# Reading side-chain replacements in a minibinder

The target is a putative secreted protein from Sinobacterium, possibly a single domain of it.

Target sequence: MKMLTTVASAAFSLTMFAATPAFADFIDLTGHGSLNNSTSNHTLFSNDGTAINISAGSSNIGTSNLEGFGVKTSGGNLSGIQNNETLSFSFGNNVNVTGISFRQWEGPDKATLNSTFGSLTLNDDSCMFCSGQDFDLSLDGISSFNITGASSLSVFYVSGISFENAELPLPASAWLFGSALLGLAAARKKKS

Starting binder sequence: SEILYLLTAFQYYSNKVRKYRDEGDEDMFVLYTAKKNNARDAAIAAMRANGLDDLADYFARIA

Modelled complex:
Amino acid sequence: MKMLTTVASAAFSLTMFAATPAFADFIDLTGHGSLNNSTSNHTLFSNDGTAINISAGSSNIGTSNLEGFGVKTSGGNLSGIQNNETLSFSFGNNVNVTGISFRQWEGPDKATLNSTFGSLTLNDDSCMFCSGQDFDLSLDGISSFNITGASSLSVFYVSGISFENAELPLPASAWLFGSALLGLAAARKKKS
Amino acid sequence: SEILYLLTAFQYYSNKVRKYRDEGDEDMFVLYTAKKNNARDAAIAAMRANGLDDLADYFARIA
């Protein structure tokens, strides 16, 4: 009978871990068309409160409401990432980057992703006539990466980044409430 | 081949340029015009790299 009690406790613990799906996070980079050609960097916040700074270095950021973030080409009308243009992403903490989404990405488009893990070529010729592309990534424990246009045919936008926080970012009210509960539990424990 | 791939891209982007011109979508027209011109220039370069300079000169005039 003791083994049945142990199995029930393990099942309860596994259920508790399954109730923390907030590890996955996403930032949608569309809807920021008003930033076009106005600043070299900008900070956005994910739904779970992770800060992300986006920088075009010495260039201004290009933006489109429908497409996302790129680089404003000097002396031109384009706001997407072209060949040899770089857009950098910096997180407020270490994260696991699990995916990146591009818009206006067709078969001829190519990018280089640079991180502490080195350079990764992003290229998929399988859909010449698609106007978007998603790549799965496994960039664990990084705080930054950049995207550089890697073909003379590259003209595209970064529209989203999928990532996981290494630690659960809880809202301030949850920490205050949780701390009060732990304090109350500790006070009751001393009475026994 | 690379030349055929690039000419296919050029045709696709040219069709997009016409579509967005007809729709009055200036942002997409500008974007796909750039994509079309990039594909044209790459096709010309690929033609020259393969010793097809007369074809490249002809394509540069008409595209």

Every structure and binding outcome below is computed, and nothing has been measured.

## Y5F/Y12H

What happens when two tyrosines in the binder's first helix become phenylalanine and histidine?

Result: Predicted affinity falls, and the starting design remains the incumbent, the best so far. Binder Tyr5 hydrogen-bonds to the backbone of target Gly107 and rests against Pro108 and Met128, while binder Tyr12 lies against target Phe129 and bonds to its backbone. Phenylalanine lacks the hydroxyl and histidine has less reach, but the mutant cannot be placed reliably, and neither replacement can be blamed alone.

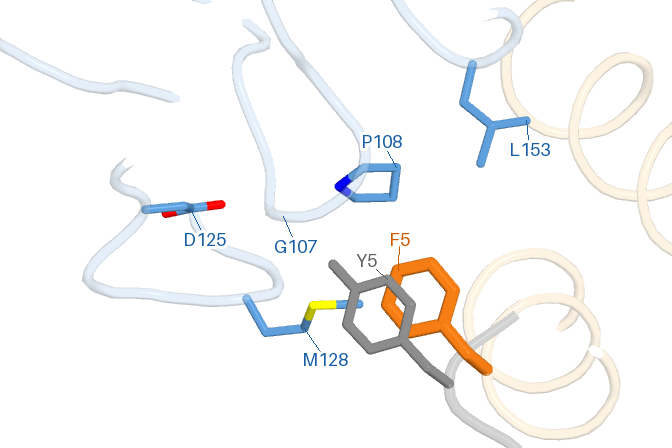
Y5F is shown with the old side chain gray, the new one orange, and target residues including Gly107, Pro108 and Met128 blue. Only one of the repeated predictions is pictured each time, with dashes for its possible hydrogen bonds; the description keeps to bonds found in a majority of the models.

## N38H

How does histidine compare with asparagine at position 38, in the binder's second helix?

Result: It is computed to be strongly unfavorable. The incumbent's Asn38 sits against target Leu153. A rigid ring may fit there less easily than a small amide, although the mutant's position is too uncertain to confirm this.

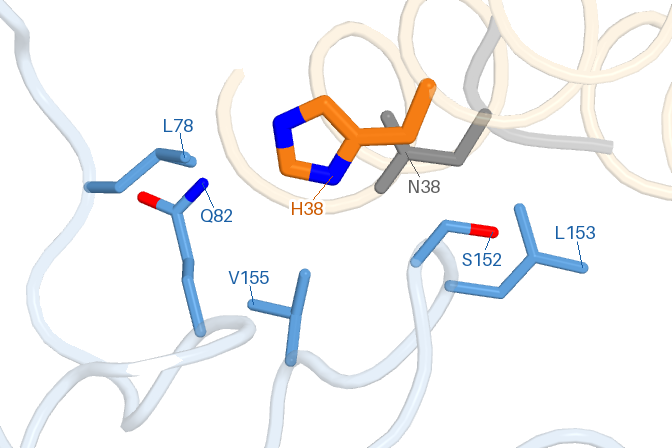
N38H appears with target Leu78, Gln82 and Leu153.

## M28H

What does histidine do in place of the binder's second-helix Met28?

Result: The mutant is inferior by the score. Met28 only grazes target Glu67 and Gln104, and no dependable arrangement emerges with histidine. Such light contacts do not explain the loss.

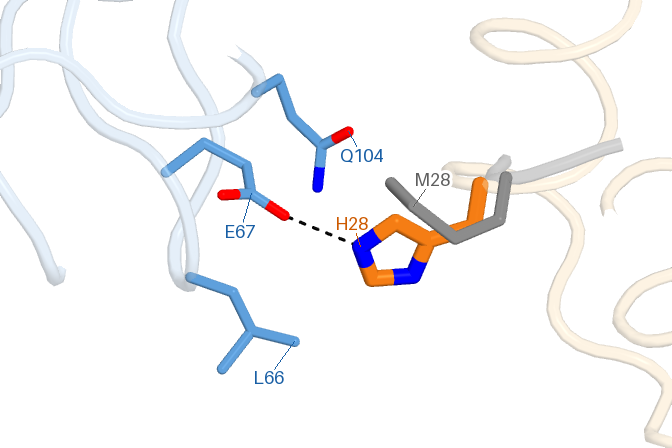
M28H is drawn with target Leu66, Glu67 and Gln104.

## Y5I/L6M

Suppose neighboring first-helix positions take isoleucine and methionine: what follows?

Result: Predicted affinity falls sharply. Isoleucine cannot reproduce the hydrogen bond from binder Tyr5 to target Gly107, or offer a flat ring to Pro108 and Met128. Methionine is more flexible than binder Leu6, which meets target Leu153. Either replacement could matter, and the new contacts are unresolved.

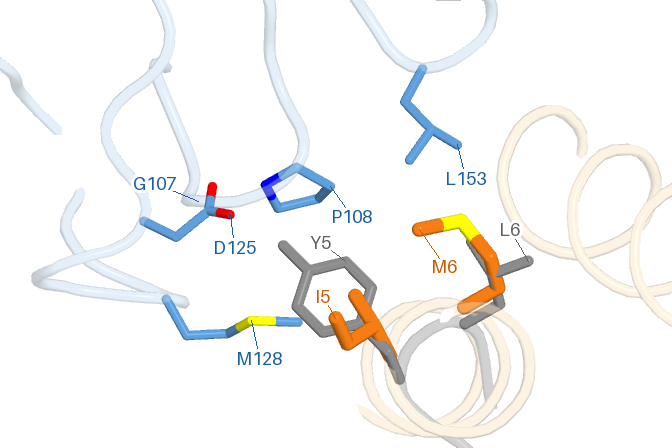
Y5I/L6M is shown with target Gly107, Pro108, Met128 and Leu153.

## Y5W/Y32N

What if one binder tyrosine grows to tryptophan while another shrinks to asparagine?

Result: By the score, this mutant is far inferior. Tyr32, in the binder's second helix, hydrogen-bonds to target Gln104, Glu106 and Ser131, and asparagine may be too short to do so. Tryptophan adds bulk at binder position 5 and gives up the hydroxyl. With no trustworthy model of the complex, these possible costs cannot be separated.

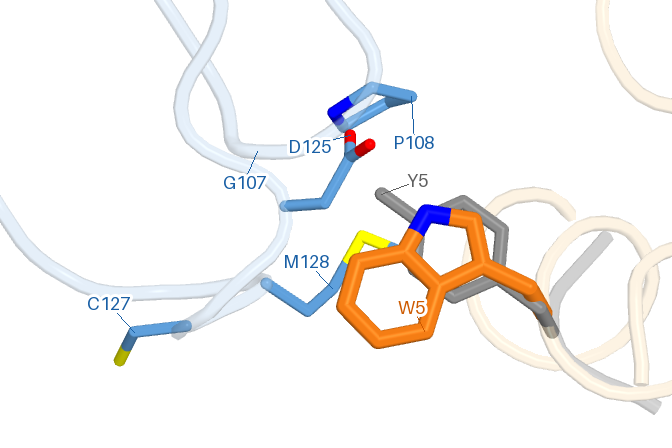
Y5W appears with target Gly107, Pro108 and Met128.

## L6Y

How does tyrosine fare at the binder's first-helix position 6?

Result: The replacement is computed to be unfavorable. Binder Leu6 makes a nonpolar contact with target Leu153, which may suit leucine better than a larger ring with a polar tip. Where the tyrosine would settle is unclear.

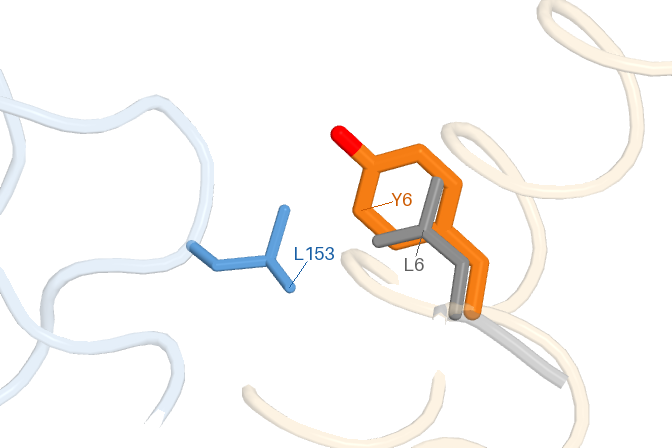
L6Y is drawn with target Leu153.

## K35R

What comes of exchanging one positive side chain for another in the second helix?

Result: Predicted affinity falls steeply. Binder Lys35 forms salt bridges with target Glu106 and Asp109, hydrogen-bonds to the backbones of Gln104 and Val155, and lies along Glu106 and Val155. The arginine mutant has no well-defined placement. Charge alone seems insufficient, perhaps because lysine's compact ammonium group fits where a broad guanidinium cannot.

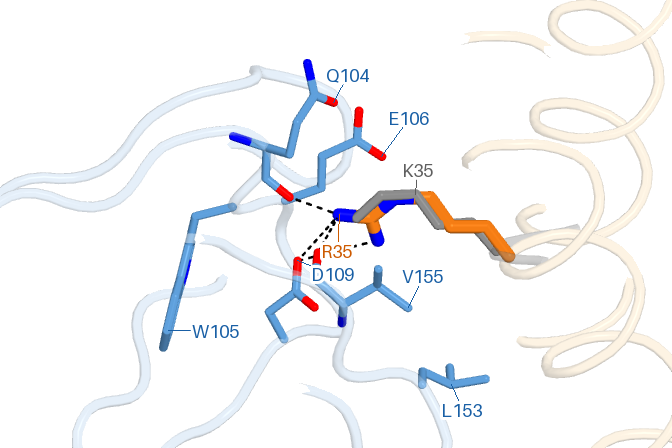
K35R is shown among target Gln104, Glu106, Asp109 and Val155.

## Y13M

What is the effect of methionine in place of the binder's first-helix Tyr13?

Result: It is computed to be highly unfavorable. The tyrosine leans on target Glu106 and Pro108, whereas methionine's contacts cannot be assigned. Aromatic faces pair well with proline rings, so losing that flat surface is a plausible cause.

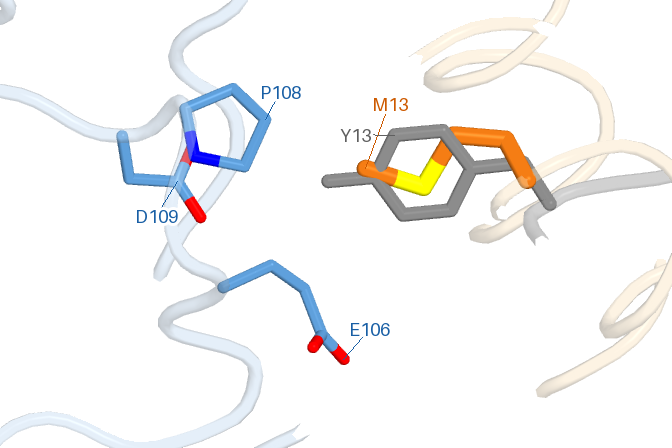
Y13M appears with target Glu106, Pro108 and Asp109.

## N38R

How does arginine compare with the incumbent's Asn38?

Result: Predicted affinity is essentially unchanged, so asparagine stays. Binder Arg38 trades the contact with target Leu153 for a hydrogen bond to Gln82. Elsewhere, binder Met28 settles against target Gln104, and binder Tyr32 loses its bond to target Ser131. Gains and losses may cancel, with flexible arginine finding an alternative that histidine could not.

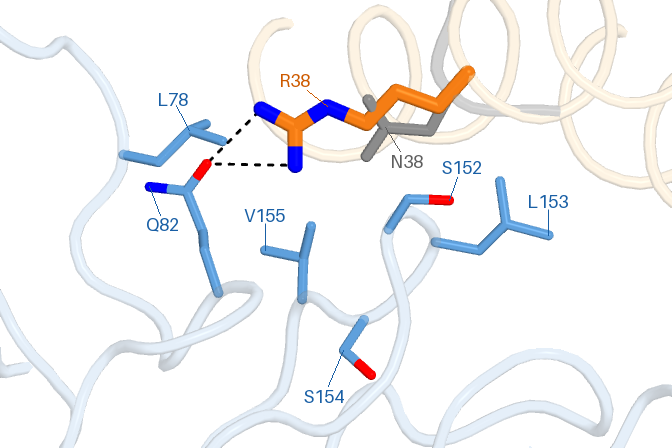
N38R is drawn with target Leu78, Gln82 and Leu153.

## K35Y

And if the binder's Lys35 becomes aromatic?

Result: The mutant is much inferior by the score. Neutral tyrosine cannot replace lysine's salt bridges to target Glu106 and Asp109, and its ring may crowd the nearby backbone. Both ideas are inferences, since its binding geometry is uncertain.

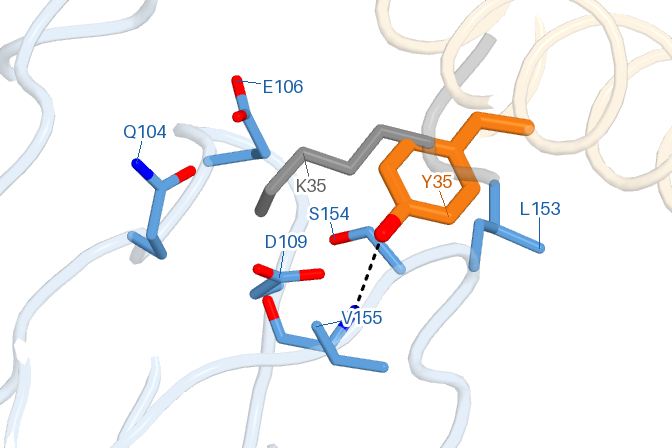
K35Y is shown with target Gln104, Glu106, Asp109 and Val155.

## L6F/L31I

What happens when a leucine in each helix changes, one to phenylalanine and one to isoleucine?

Result: Predicted affinity falls a long way. Binder Leu6 meets target Leu153, and binder Leu31 nestles against target Gln104 and Val155. Both replacements remain hydrophobic, which points to shape, but the mutant yields no reliable complex and either could be responsible.

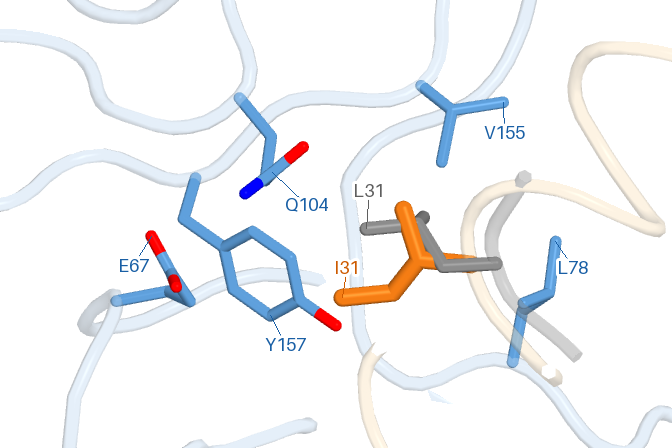
L31I appears with target Leu78, Gln104, Val155 and Tyr157.

## A9F

What does a phenyl ring do at the binder's first-helix Ala9?

Result: Predicted affinity rises, and this mutant becomes the incumbent. Alanine scarcely reaches target Pro108 and Met128, whereas phenylalanine presses against both, as well as Glu106 and Phe129. The ring probably fills an underused, largely nonpolar space. Binder Lys35 stops lying against target Glu106 but keeps the salt bridge.

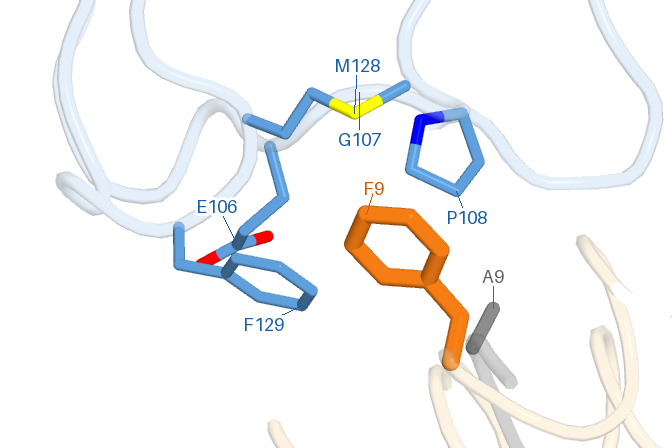
A9F is drawn with target Glu106, Pro108, Met128 and Phe129.

## F9L

How does leucine compare with the newly installed Phe9?

Result: It is computed to be strongly unfavorable, so phenylalanine stays. Leucine still meets target Pro108 and Met128 but misses Glu106 and Phe129. Although binder Thr8 gains contact with target Met128, binder Tyr5 loses its hold on target Gly107 and Pro108, and binder Tyr12 loses its bond to target Phe129. The larger ring may help seat its neighbors.

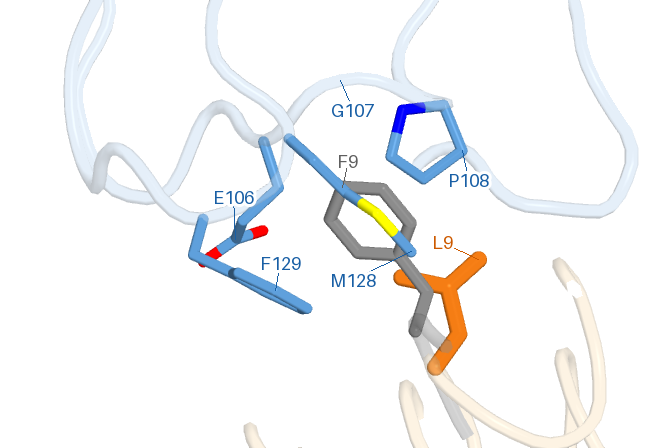
F9L is shown with target Glu106, Pro108, Met128 and Phe129.

## K35S

What follows when small, polar serine replaces the binder's Lys35?

Result: There is a large fall in predicted affinity. The mutant has no convincing placement, but serine is uncharged and probably too short to stand in for lysine among target Glu106, Asp109 and the backbones of Gln104 and Val155.

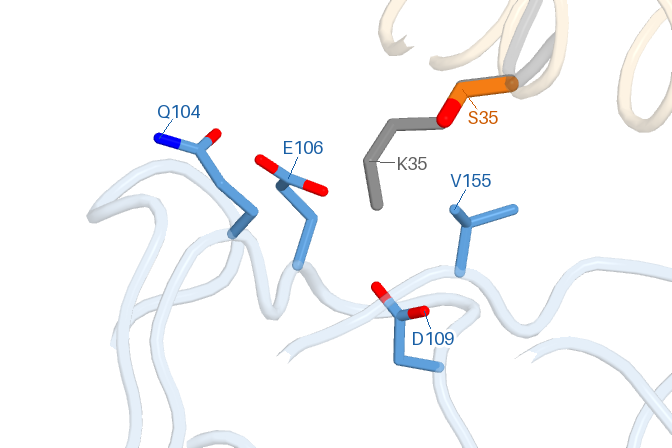
K35S is laid onto the earlier design's pose, with target Gln104, Glu106, Asp109 and Val155.

## Y32K

What if the binder's second-helix Tyr32 becomes lysine?

Result: The mutant is superior by the score, and Y32K joins A9F in the incumbent. Tyrosine hydrogen-bonds to target Gln104, Glu106 and Ser131. Lysine keeps the Gln104 bond, gives up Ser131 and forms a salt bridge with Glu106, while binder Met28 gains contact with target Gln104. A long, positive side chain appears to suit this acidic spot.

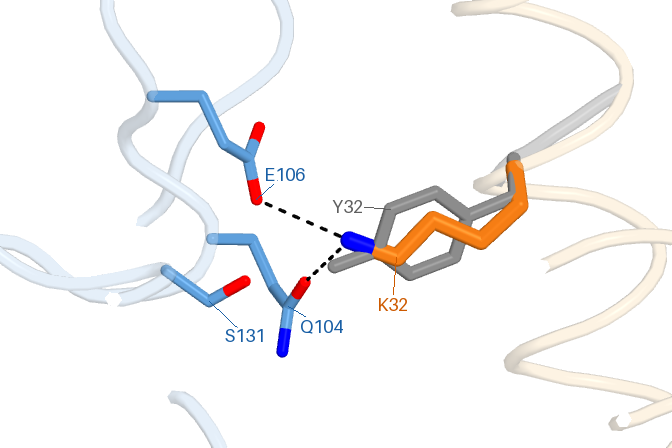
Y32K appears with target Gln104, Glu106 and Ser131.

## A34N/K35T

How do asparagine and threonine fare side by side in the second helix?

Result: Together they are computed to be very unfavorable. Binder Ala34 touches target Leu78, a nonpolar partner that may not suit an amide. Threonine lacks the charge and reach that binder Lys35 brings to target Glu106 and Asp109. The new contacts are unknown, and since losing this lysine is costly in other mutants, A34N cannot be judged separately.

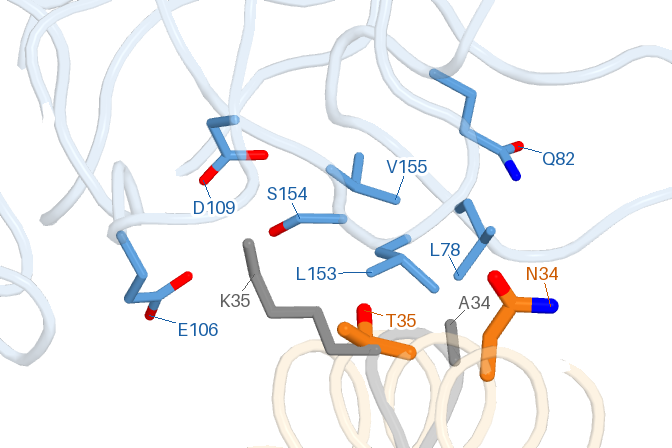
A34N/K35T is drawn with target Leu78, Glu106, Asp109 and Val155.

## F9Y/A42S

What does adding a hydroxyl to each helix do?

Result: Predicted affinity falls, and the incumbent stands. Binder Tyr9 retains the ring's contacts with target Pro108, Met128 and Phe129 and adds hydrogen bonds to the Gly107 and Met128 backbones. Binder Thr8 also gains contact with target Met128. However, binder Tyr5 loses its packing against target Pro108 and Met128, and binder Ser42 only skims target Ser152 and Leu153, where alanine rests against Leu153. Lost packing may outweigh the new bonds, though neither replacement is tested alone.

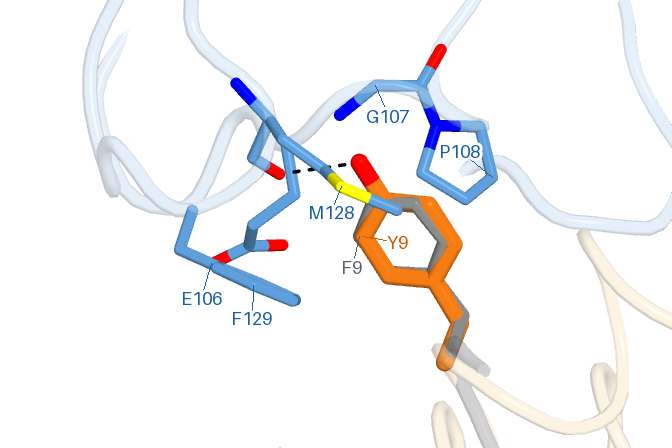
F9Y is shown with target Gly107, Pro108, Met128 and Phe129.

## Y12F/D27E

What happens when the first helix loses a hydroxyl and an acidic side chain in the second grows longer?

Result: The pair is computed to be favorable, and both enter the incumbent. Binder Phe12 stays against target Phe129 without tyrosine's backbone hydrogen bond, and binder Thr8 gains contact with the same residue. Binder Asp27 has no consistent partner, whereas Glu27 hydrogen-bonds to target Ser64, presumably through its extra reach. The credit cannot be divided between the replacements.

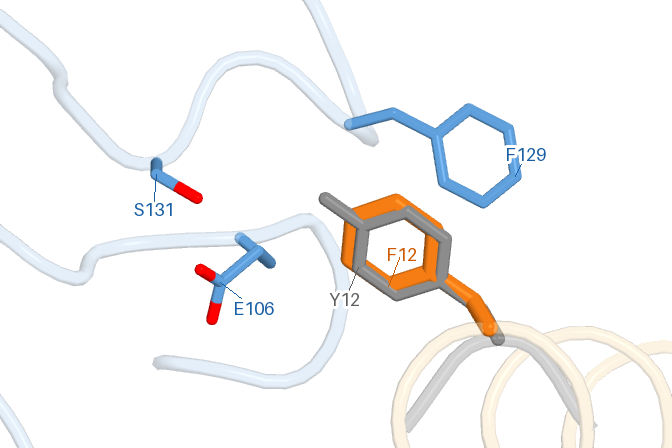
Y12F appears with target Glu106, Phe129 and Ser131.

## A9F/Y12F/D27E/Y32K

The best design overall carries these four replacements. It is far superior to the start by the score, and its interface is predicted with confidence.

Final binder sequence: SEILYLLTFFQFYSNKVRKYRDEGDEEMFVLKTAKKNNARDAAIAAMRANGLDDLADYFARIA

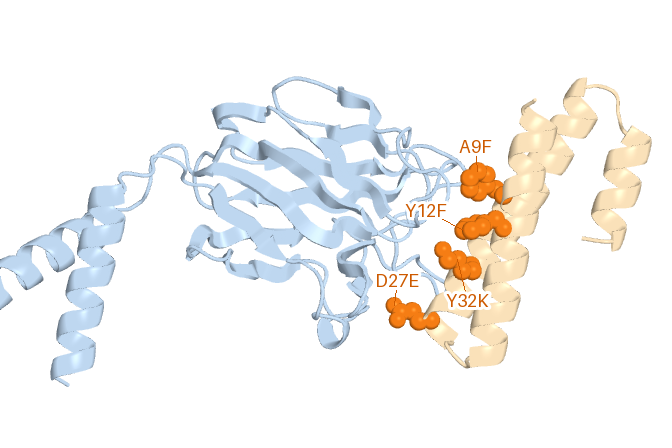
The whole final complex shows the target in pale blue, the binder in pale orange, and the side chains of A9F/Y12F/D27E/Y32K as orange spheres.

## What does this target want from a binder?

The predictions favor aromatic rings in the binder's first helix, facing target Pro108, Met128 and Phe129. Binder position 9 gives the clearest evidence, with phenylalanine preferred over alanine and leucine, and Tyr13 is preferred over methionine. Tyr5 and Phe12 complete this face of the binder, although their positions change only in paired replacements.

In the second helix, the predictions favor lysine at position 32, facing target Glu106, and at position 35, between target Glu106 and Asp109. Every mutant lacking Lys35 has much lower predicted affinity, even with arginine there.

Around this core, the favored binder keeps Leu6, Asn38 and Ala42 against target Leu153, Leu31 against target Gln104 and Val155, and Ala34 against target Leu78. At the edge, its Glu27 reaches target Ser64 and its Met28 meets target Glu67.

The predictions argue against replacing the binder's Lys35, shrinking its Phe9, or introducing tyrosine at position 6 or histidine at 28 or 38. They also suggest that extra hydrogen bonds need not help when nearby packing is lost.